Mutating a minibinder against a DUF6973 domain-containing protein

The target is a DUF6973 domain-containing protein from Flavobacteriaceae, and the sequence used here may represent just one domain of it.

Target sequence: MKVWTRIKSLSVRQFFKLSLLFLRHPLLLVPSIKATKQTFALCNTYYPGGHGKSNKGNAFRHAVWNALLCTYSLKRTKSKQKSVFWAQKVTDLYEKVTNNNELDELMDLQNNAVGRLYFFNYADKKESELINFIFEKSKVAEKIANAKDIKLYPANMVYIVS

The site is a largely helical surface, rich in leucine, isoleucine and aromatic side chains, with several lysines and arginines among them. The binder has 77 residues and meets it with three helices, an acidic loop and an aromatic tail.

Starting binder sequence: MTKQEKYLALLWALVSGGSPDDLDEEKIAKFKEKLRKLSDDDDDFGDDDDSDLSFDEKISLTVEFFYLPFYEFDFNN

The two are predicted to dock like this:
């Protein structure tokens, strides 16, 4: 029942917006479901110790999720820009639901954006090459302690705890 | 309640100001029709949705994707 409690804490406006977005674009939901399931599988492979805390594994999860949302939706959107926009709208709304503090939210938004950036720059590469690139970048993710630190790393993944 | 029923009840409560517990078949049908009409409009994505999906199938996909990250990722950060 924890999911129901989190949903009830959403602003009326954001929950309604998310619902209409999905109902208007059902053919984007199929690739989005696929991307989400694949992200979970990849995280269990690359970070078997876990990816639920604000660590490097969590950074990897957020970046891969956004990269795969973009990659798998591209066949429908026919546009890198539209795929990036779709992934951003979806994941921005989910971050509003799930984050309890400002720094965790900013970390997740940064890693989401970095994942979309890597997709945009590397869309011509095989999926496996993009995932390996994101994994290598996640190993050198930058540790942050406050919101100002994020401005130092506009193209890097970030994390809070080891 | 099923995940679809819980999702619809929450959306209905948001739109109507009513209690999710007051839903019946007539209210559900009216609410689904309202959602269907609102969802027919194009938005900033500009896609013509040429889907053969019924509206119930669209709701099922919506519910599946909405809940999936909560179950798979444990988004309790």
């Amino acid at each position: 029942m924890k999911v129901w409690t989190r949903i009830k804490s959403l602003s009326v406006r954001q929950f309604f917006k998310l619902s209409l977005l999905f109902l208007r674009h059902p053919l984007l939901l199929v690739p989005s479901i696929k991307a989400t399931k694949q992200t979970f599988a990849l995280c269990n492979t690359y970070y078997p110790g876990g990816h639920g805390k604000s660590n490097k594994g969590n950074a990897f999860r957020h970046a891969v999720w956004n990269a795969l949302l973009c990659t798998y939706s591209l066949k429908r959107t026919k546009s890198k820009q539209k795929s990036v926009f779709w992934a951003q709208k979806v994941t921005d709304l989910y971050e509003k639901v799930t984050n309890n503090n400002e720094l965790d939210e900013l970390m997740d938004l940064q890693n989401n954006a970095v994942g979309r950036l890597y997709f945009f720059n590397y869309a011509d590469k095989k999926e496996s090459e993009l995932i390996n690139f994101i994994f290598e970048k996640s190993k050198v993710a930058e540790k942050i302690a406050n919101a100002k630190d994020i401005k130092l790393y506009p193209a890097n993944m970030v994390y809070i705890v080891s | 309640m099923t995940k679809q029923e819980k999702y619809l009840a929450l959306l209905w409560a948001l739109v109507s100001g009513g209690s999710p517990d007051d839903l019946d078949e007539e209210k559900i049908a009216k609410f689904k029709e309202k959602l269907r009409k609102l969802s027919d409009d194009d938005d900033d994505f500009g896609d013509d949705d040429d889907s053969d999906l019924s509206f119930d199938e669209k709701i099922s996909l919506t519910v599946e994707f909405f809940y999936l990250p909560f179950y798979e990722f444990d988004f309790n950060n």

Every structure and every effect on binding described here is computed, and none is measured. Each round mutates the best binder so far, called the reference, which at first is the starting design.

Round 1. Thr62Ile changes a residue in the binder's third helix that rests against target Phe22. With this mutation in place, the binder is predicted to bind about as well as before, and the reference stays. Ile62 keeps the Phe22 contact and reaches target Leu23, while binder Phe65 loses contacts that include a backbone hydrogen bond to target Tyr94. The gains and losses may cancel.

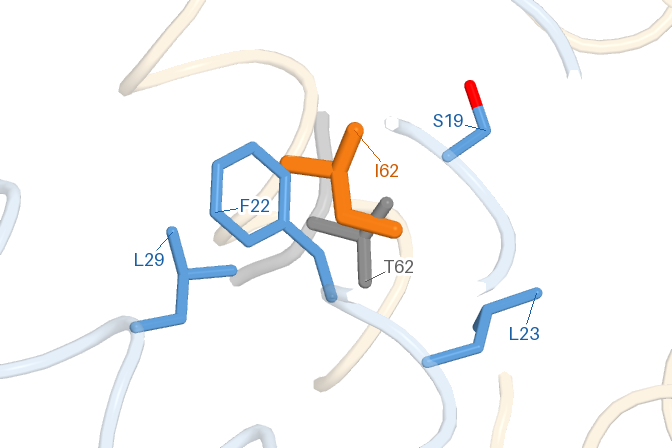
Thr62Ile is shown with the old side chain in gray, the new one in orange, and target Ser19, Phe22, Leu23 and Leu29 in blue. Dashes in these pictures mark polar contacts in a single prediction; the description keeps to bonds found in a majority of the models.

Round 2. Phe45Ser and Lys58Asp are made together. Phe45, in the acidic loop, sits among target Leu21, His25, Phe85, Trp86 and Lys89, while Lys58, in the third helix, lies against target Pro26. Per the model, the pair probably impairs recognition severely, and it is dropped. The variant cannot be placed reliably on the target. Removing a well-surrounded aromatic ring and reversing a charge could each be costly, but this round cannot separate them.

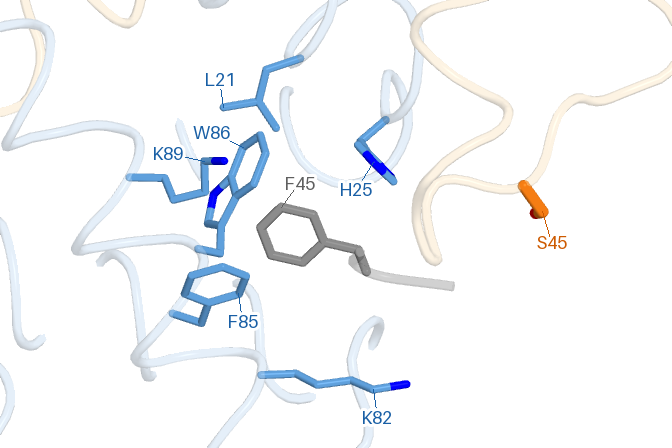
Phe45Ser is laid onto the reference pose, among target Leu21, His25, Phe85, Trp86 and Lys89.

Round 3. Lys58Leu puts a hydrophobic side chain in place of the lysine that touches target Pro26. The variant shows far poorer predicted binding and is set aside. Its position on the target is uncertain. The proline contact hardly explains so large an effect, though the lysine's charge might help organize the binder's own acidic loop.

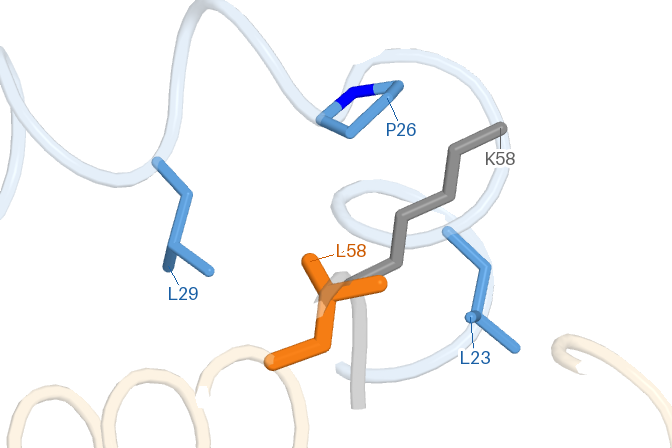
Lys58Leu is shown near target Leu23, Pro26 and Leu29.

Round 4. Phe75Arg alters a tail residue that touches target Trp65 and Thr98 and makes a backbone hydrogen bond to target Arg6. Predicted affinity stays about the same, so the reference is retained. Arg75 finds no lasting partner, and backbone hydrogen bonds to target Tyr94 and Arg61 disappear, while binder Leu35 and Leu38 gain contact with target Phe16. The ring at position 75 appears dispensable in this setting.

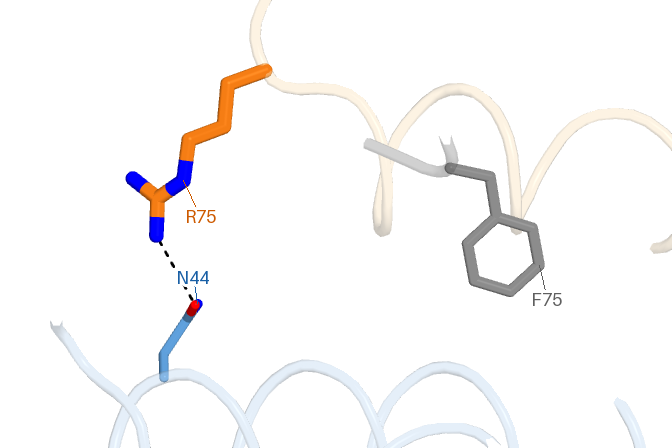
Phe75Arg is shown with target Asn44, the old binder laid onto the new pose.

Round 5. Phe66Tyr adds a hydroxyl to a third-helix residue that touches target Ile7, Phe15 and Leu18 and makes a backbone hydrogen bond to target Tyr94. Carrying it, the binder is expected to attach more firmly, and this variant becomes the reference. Tyr66 gives up Ile7 and Tyr94, keeps Phe15 and Leu18, and hydrogen bonds to both the side chain and the backbone of target Ser19. The likely benefit is that it satisfies a polar group amid hydrophobic residues while preserving aromatic packing. The modelled tail also rearranges, with binder Pro69 leaving target Trp65.

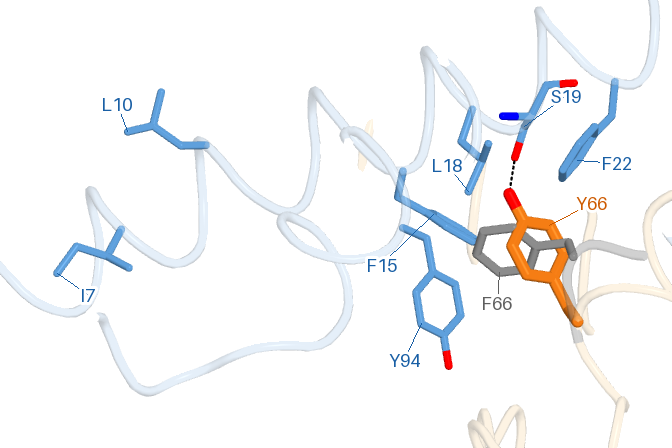
Phe66Tyr is shown among target Ile7, Phe15, Leu18, Ser19, Phe22 and Tyr94.

Round 6. Pro69Glu changes a residue just beyond the third helix, which now rests on target Phe40. With glutamate in place, the binder is predicted to bind worse, so proline stays. Glu69 touches target Thr36 and Tyr94 and hydrogen bonds to the latter. That bond may not repay the loss of the Phe40 contact and the cost of bringing a charge against a largely nonpolar surface.

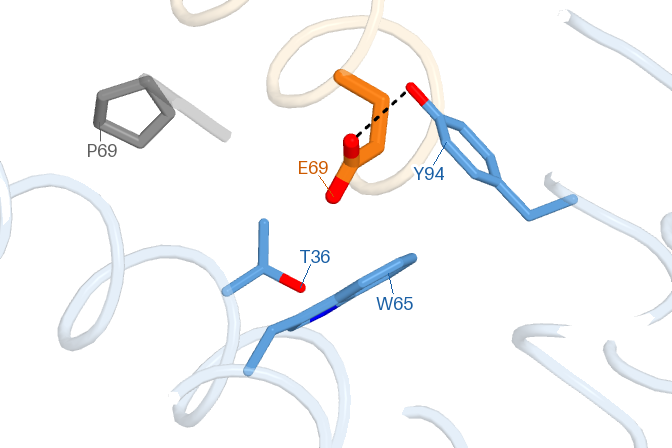
Pro69Glu is shown with target Thr36, Trp65 and Tyr94, the old binder laid onto the new pose.

Round 7. Leu53Phe, in the loop before the third helix, is combined with Lys58Asp. Both original residues lean on target Pro26. Per the model, recognition is probably much weaker, and neither mutation is kept. No dependable structure of the complex emerges. Losing Lys58 could be enough, given round 3, so the effect of Phe53 itself remains unknown.

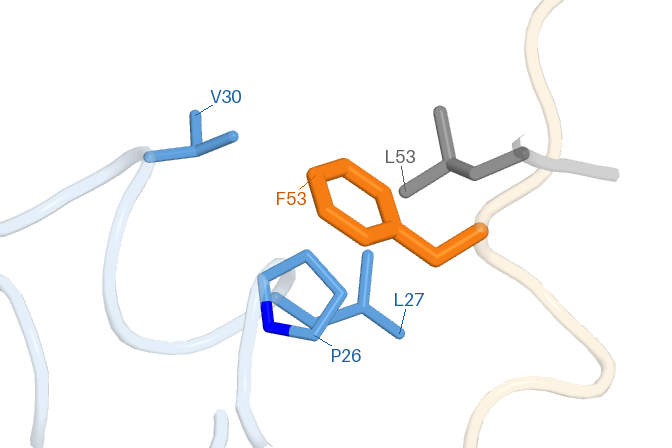
Leu53Phe is laid onto the reference pose beside target Pro26, Leu27 and Val30.

Round 8. Ser39Ala removes a hydroxyl from a second-helix residue that touches target Leu23. The variant shows poorer computed binding and is not carried forward. Ala39 still touches Leu23, and binder Phe65 and Tyr66 even gain contacts with target Val90 and Phe22, respectively. The contacts do not explain the decline.

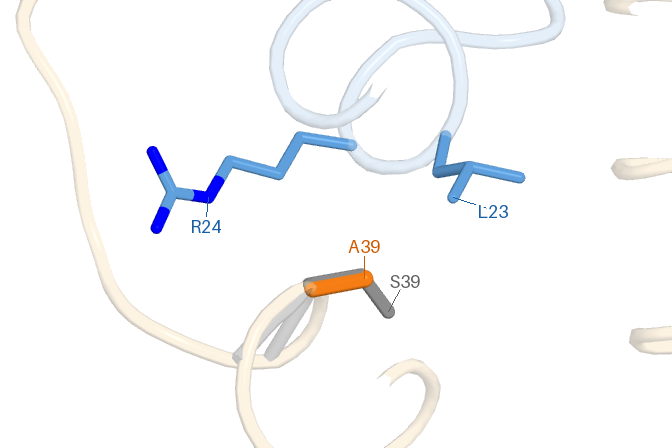
Ser39Ala is shown next to target Leu23 and Arg24.

Round 9. Phe55Trp and Leu61Met both alter the third helix, where Phe55 meets target Leu23 and Leu61 fits against target Leu29, Val30 and Ile33. Predicted affinity goes down sharply, and the reference stands. Trp55 still meets Leu23, but Met61 misses Ile33. Binder Tyr7 also loses target Phe15, and binder Ser39 loses target Leu23. Both substitutions remain hydrophobic, which suggests a problem of shape, although neither can be singled out.

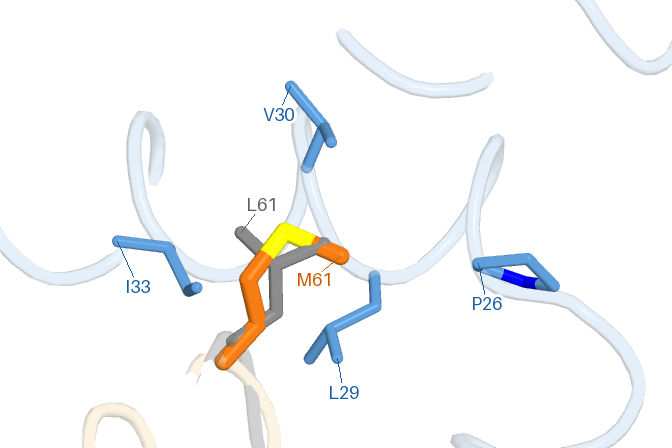
Leu61Met is shown with target Pro26, Leu29, Val30 and Ile33.

Round 10. Leu61Glu introduces an acid where leucine contacts target Leu29, Val30 and Ile33. Carrying it, the binder is expected to attach far less firmly, so leucine is retained. The model finds no convincing way to seat the variant. A carboxylate here would probably have to shed water without gaining a polar partner.

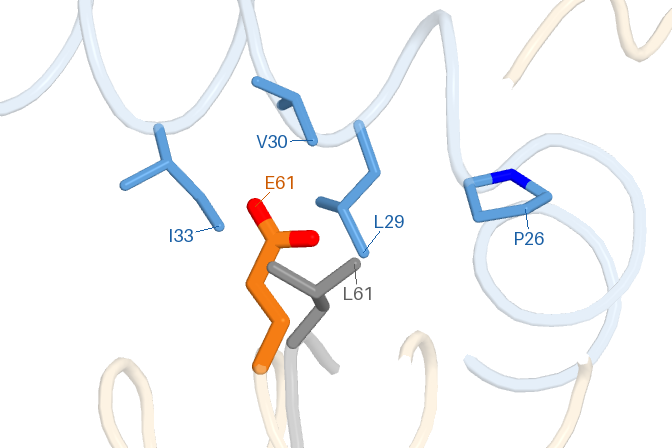
Leu61Glu is laid onto the reference pose near target Pro26, Leu29, Val30 and Ile33.

Round 11. Asp43Glu lengthens an acidic-loop residue that lies against target Arg24 and His25 and hydrogen bonds to the histidine. With this mutation in place, predicted binding is much worse, and aspartate stays. The bound arrangement becomes uncertain. Since the charge is unchanged, the hydrogen bond or the loop's shape may depend on the shorter side chain.

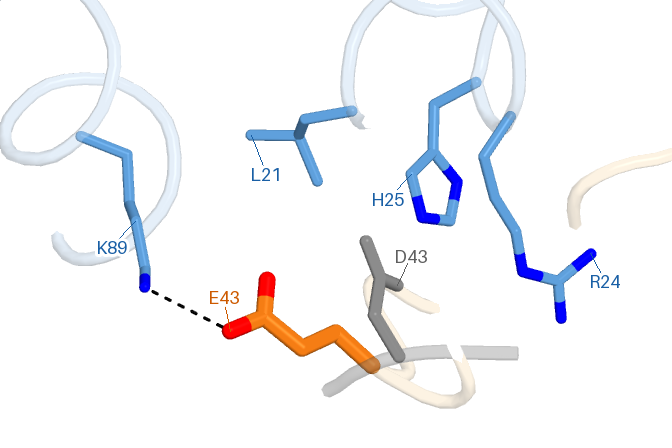
Asp43Glu is shown with target Leu21, Arg24, His25 and Lys89.

Round 12. Asp43Asn and Asp44Gly remove neighboring loop charges, the first beside target Arg24 and His25 and the second against target Phe85. Per the model, the pair probably impairs recognition, and it is discarded. Asn43 touches only His25, without the hydrogen bond, and Gly44 makes no consistent contact. Binder Phe45 loses target Leu21, although binder Asp41 gains a salt bridge to Arg24. This fits a need for aspartate at position 43, but added flexibility from glycine could also contribute.

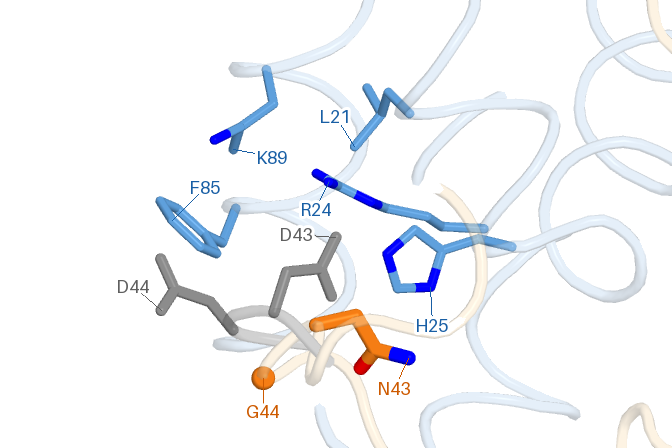
Asp43Asn and Asp44Gly are shown with target Leu21, Arg24, His25, Phe85 and Lys89.

Round 13. Leu53Met changes the loop contact with target Pro26, and Glu64Gln neutralizes a third-helix residue that touches target Ile33 and forms a salt bridge with target Lys37. The variant shows far poorer modelled binding and is dropped. Met53 and Gln64 keep their packing partners, but the salt bridge is gone, as is the hydrogen bond from binder Tyr7 to target Ser19. The missing charge pair is a plausible cause, though the methionine may share responsibility.

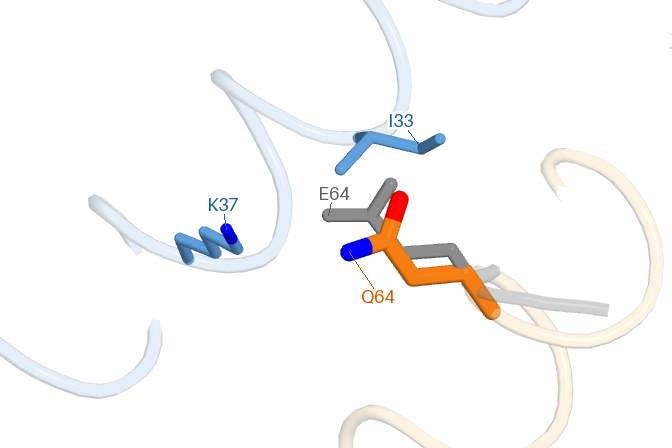
Glu64Gln is shown beside target Ile33 and Lys37.

Round 14. Pro69Gly and Phe73Trp both change the tail, where Pro69 rests on target Phe40 and Phe73 only grazes target Val97. Predicted affinity stays roughly level, and the reference is unchanged. Gly69 makes a backbone hydrogen bond to target Tyr94, and Trp73 settles among target Thr36, Thr39, Phe40, Arg61 and Trp65. The larger ring may offset the loss of proline, but neither mutation is tested alone.

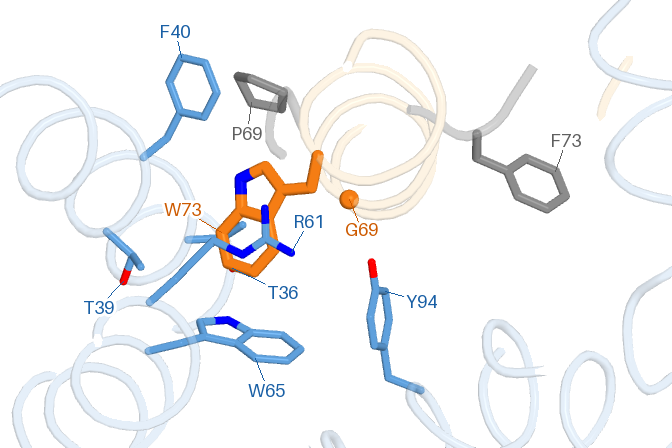
Phe73Trp and Pro69Gly are shown with target Thr36, Thr39, Phe40, Arg61, Trp65 and Tyr94, the old binder laid onto the new pose.

Round 15. Val15Leu enlarges a first-helix residue touching target Phe16, and Lys58Ser shortens the side chain against target Pro26. Carrying both, the binder is expected to attach much less firmly, and neither is adopted. The modelled complex is too uncertain to read contacts from. The result resembles every other replacement of Lys58, so it says little about Leu15.

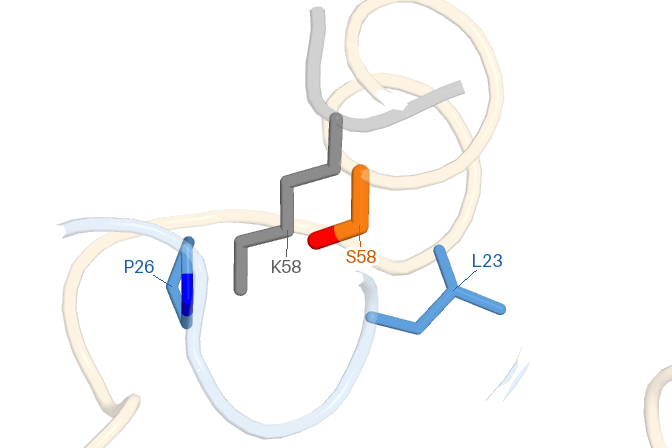
Lys58Ser is shown near target Leu23 and Pro26.

Round 16. Phe45Tyr and Leu61Tyr place tyrosines on separate patches. Phe45 lies among target Leu21, His25, Phe85, Trp86 and Lys89, and Leu61 against target Leu29, Val30 and Ile33. With both in place, the binder is predicted to bind far worse, and the reference holds. No trustworthy placement is found. The first patch may have no room for a hydroxyl, or the second no room for a ring, or both.

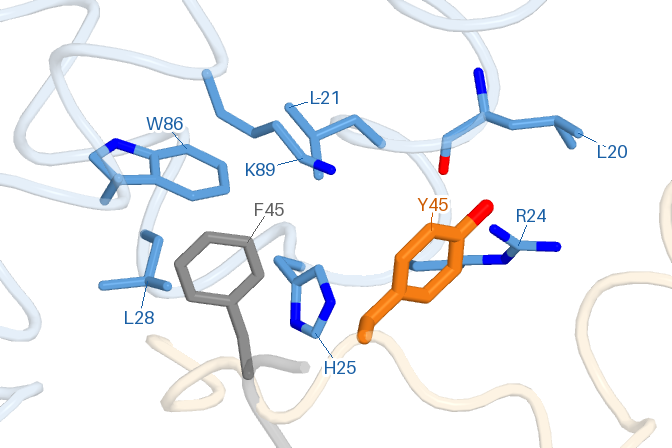
Phe45Tyr is laid onto the reference pose among target Leu21, Arg24, His25, Leu28, Trp86 and Lys89.

Round 17. Asp41Glu in the acidic loop is paired with Phe73Trp in the tail. The original residues only brush target Arg24 and Val97, respectively. Per the model, the pair probably enhances recognition, and this variant becomes the reference. Glu41 forms a salt bridge with Arg24, and Trp73 lies against target Phe15 and Val97, a different location from that in round 14. Binder Tyr66 also gains target Phe22, while binder Leu61 loses target Ile33. Greater reach plausibly turns marginal contacts into useful ones, though the credit cannot be divided between the mutations.

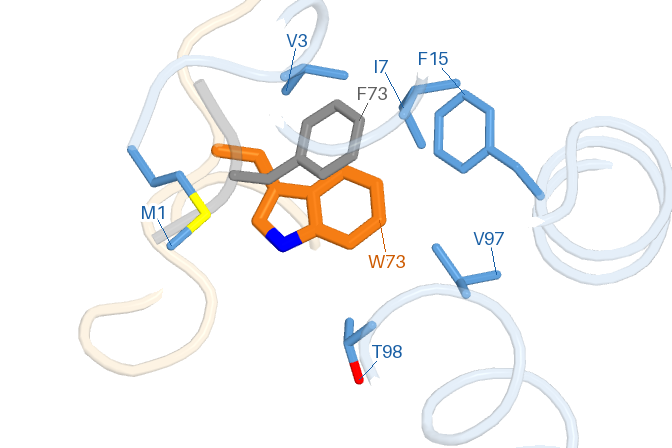
Phe73Trp is shown with target Met1, Val3, Ile7, Phe15, Val97 and Thr98.

Round 18. Pro69Ala replaces the tail proline resting on target Phe40. The variant shows much poorer predicted binding and is not kept. Ala69 touches target Tyr94 and makes a backbone hydrogen bond to it, but the binder shifts on the target. In the first helix, Tyr7 loses target Phe15 and Ser19, and Leu11 loses target Phe16. Proline may help maintain this reference's arrangement, although round 14 suggests that a differently seated tail can do without it.

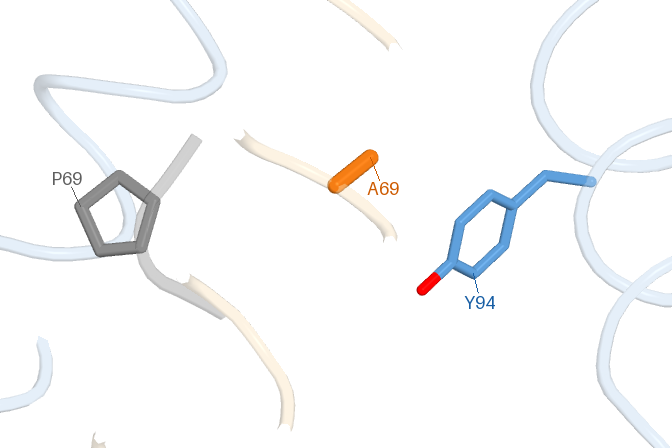
Pro69Ala is shown with target Tyr94, the old binder laid onto the new pose.

The best design overall is the reference from round 17, which carries Asp41Glu, Phe66Tyr and Phe73Trp. It is predicted to bind far better than the starting design, and its interface is modelled with confidence.

Final binder sequence: MTKQEKYLALLWALVSGGSPDDLDEEKIAKFKEKLRKLSDEDDDFGDDDDSDLSFDEKISLTVEFYYLPFYEWDFNN

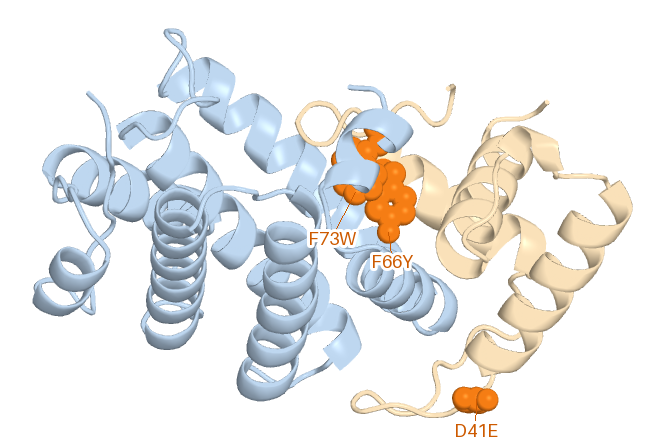
The final complex is shown with the target in pale blue, the binder in pale orange, and the side chains changed by Asp41Glu, Phe66Tyr and Phe73Trp as orange spheres.

The predictions favor a binder that covers this target's hydrophobic surface with closely fitting side chains. In the first helix, Tyr7, Leu10, Leu11, Leu14 and Val15 cover the area around target Trp4, Phe15 and Phe16. In the third, Leu61 and Phe65 cover target Phe22, Leu29, Val30 and Ile33. The clearest single gain is tyrosine at binder position 66, which combines aromatic packing with hydrogen bonds to target Ser19.

Around this core, the predictions favor phenylalanine at binder position 45, aspartate at 43 beside target His25, and lysine at 58. Glutamates at binder positions 41 and 64 pair with target Arg24 and Lys37, and tryptophan suits position 73, though the evidence for these three, as for position 45, comes from paired mutations. Proline is the safest choice at binder position 69, where every replacement bonds to target Tyr94 without improving predicted binding. Binder positions 62 and 75 each tolerate the one substitution tried.

The predictions argue against replacing binder Lys58, putting an acid at position 61, or trimming Ser39 to alanine. They also warn against assuming that a conservative mutation is harmless: the same change from aspartate to glutamate makes a salt bridge at position 41 and sharply lowers predicted affinity at position 43.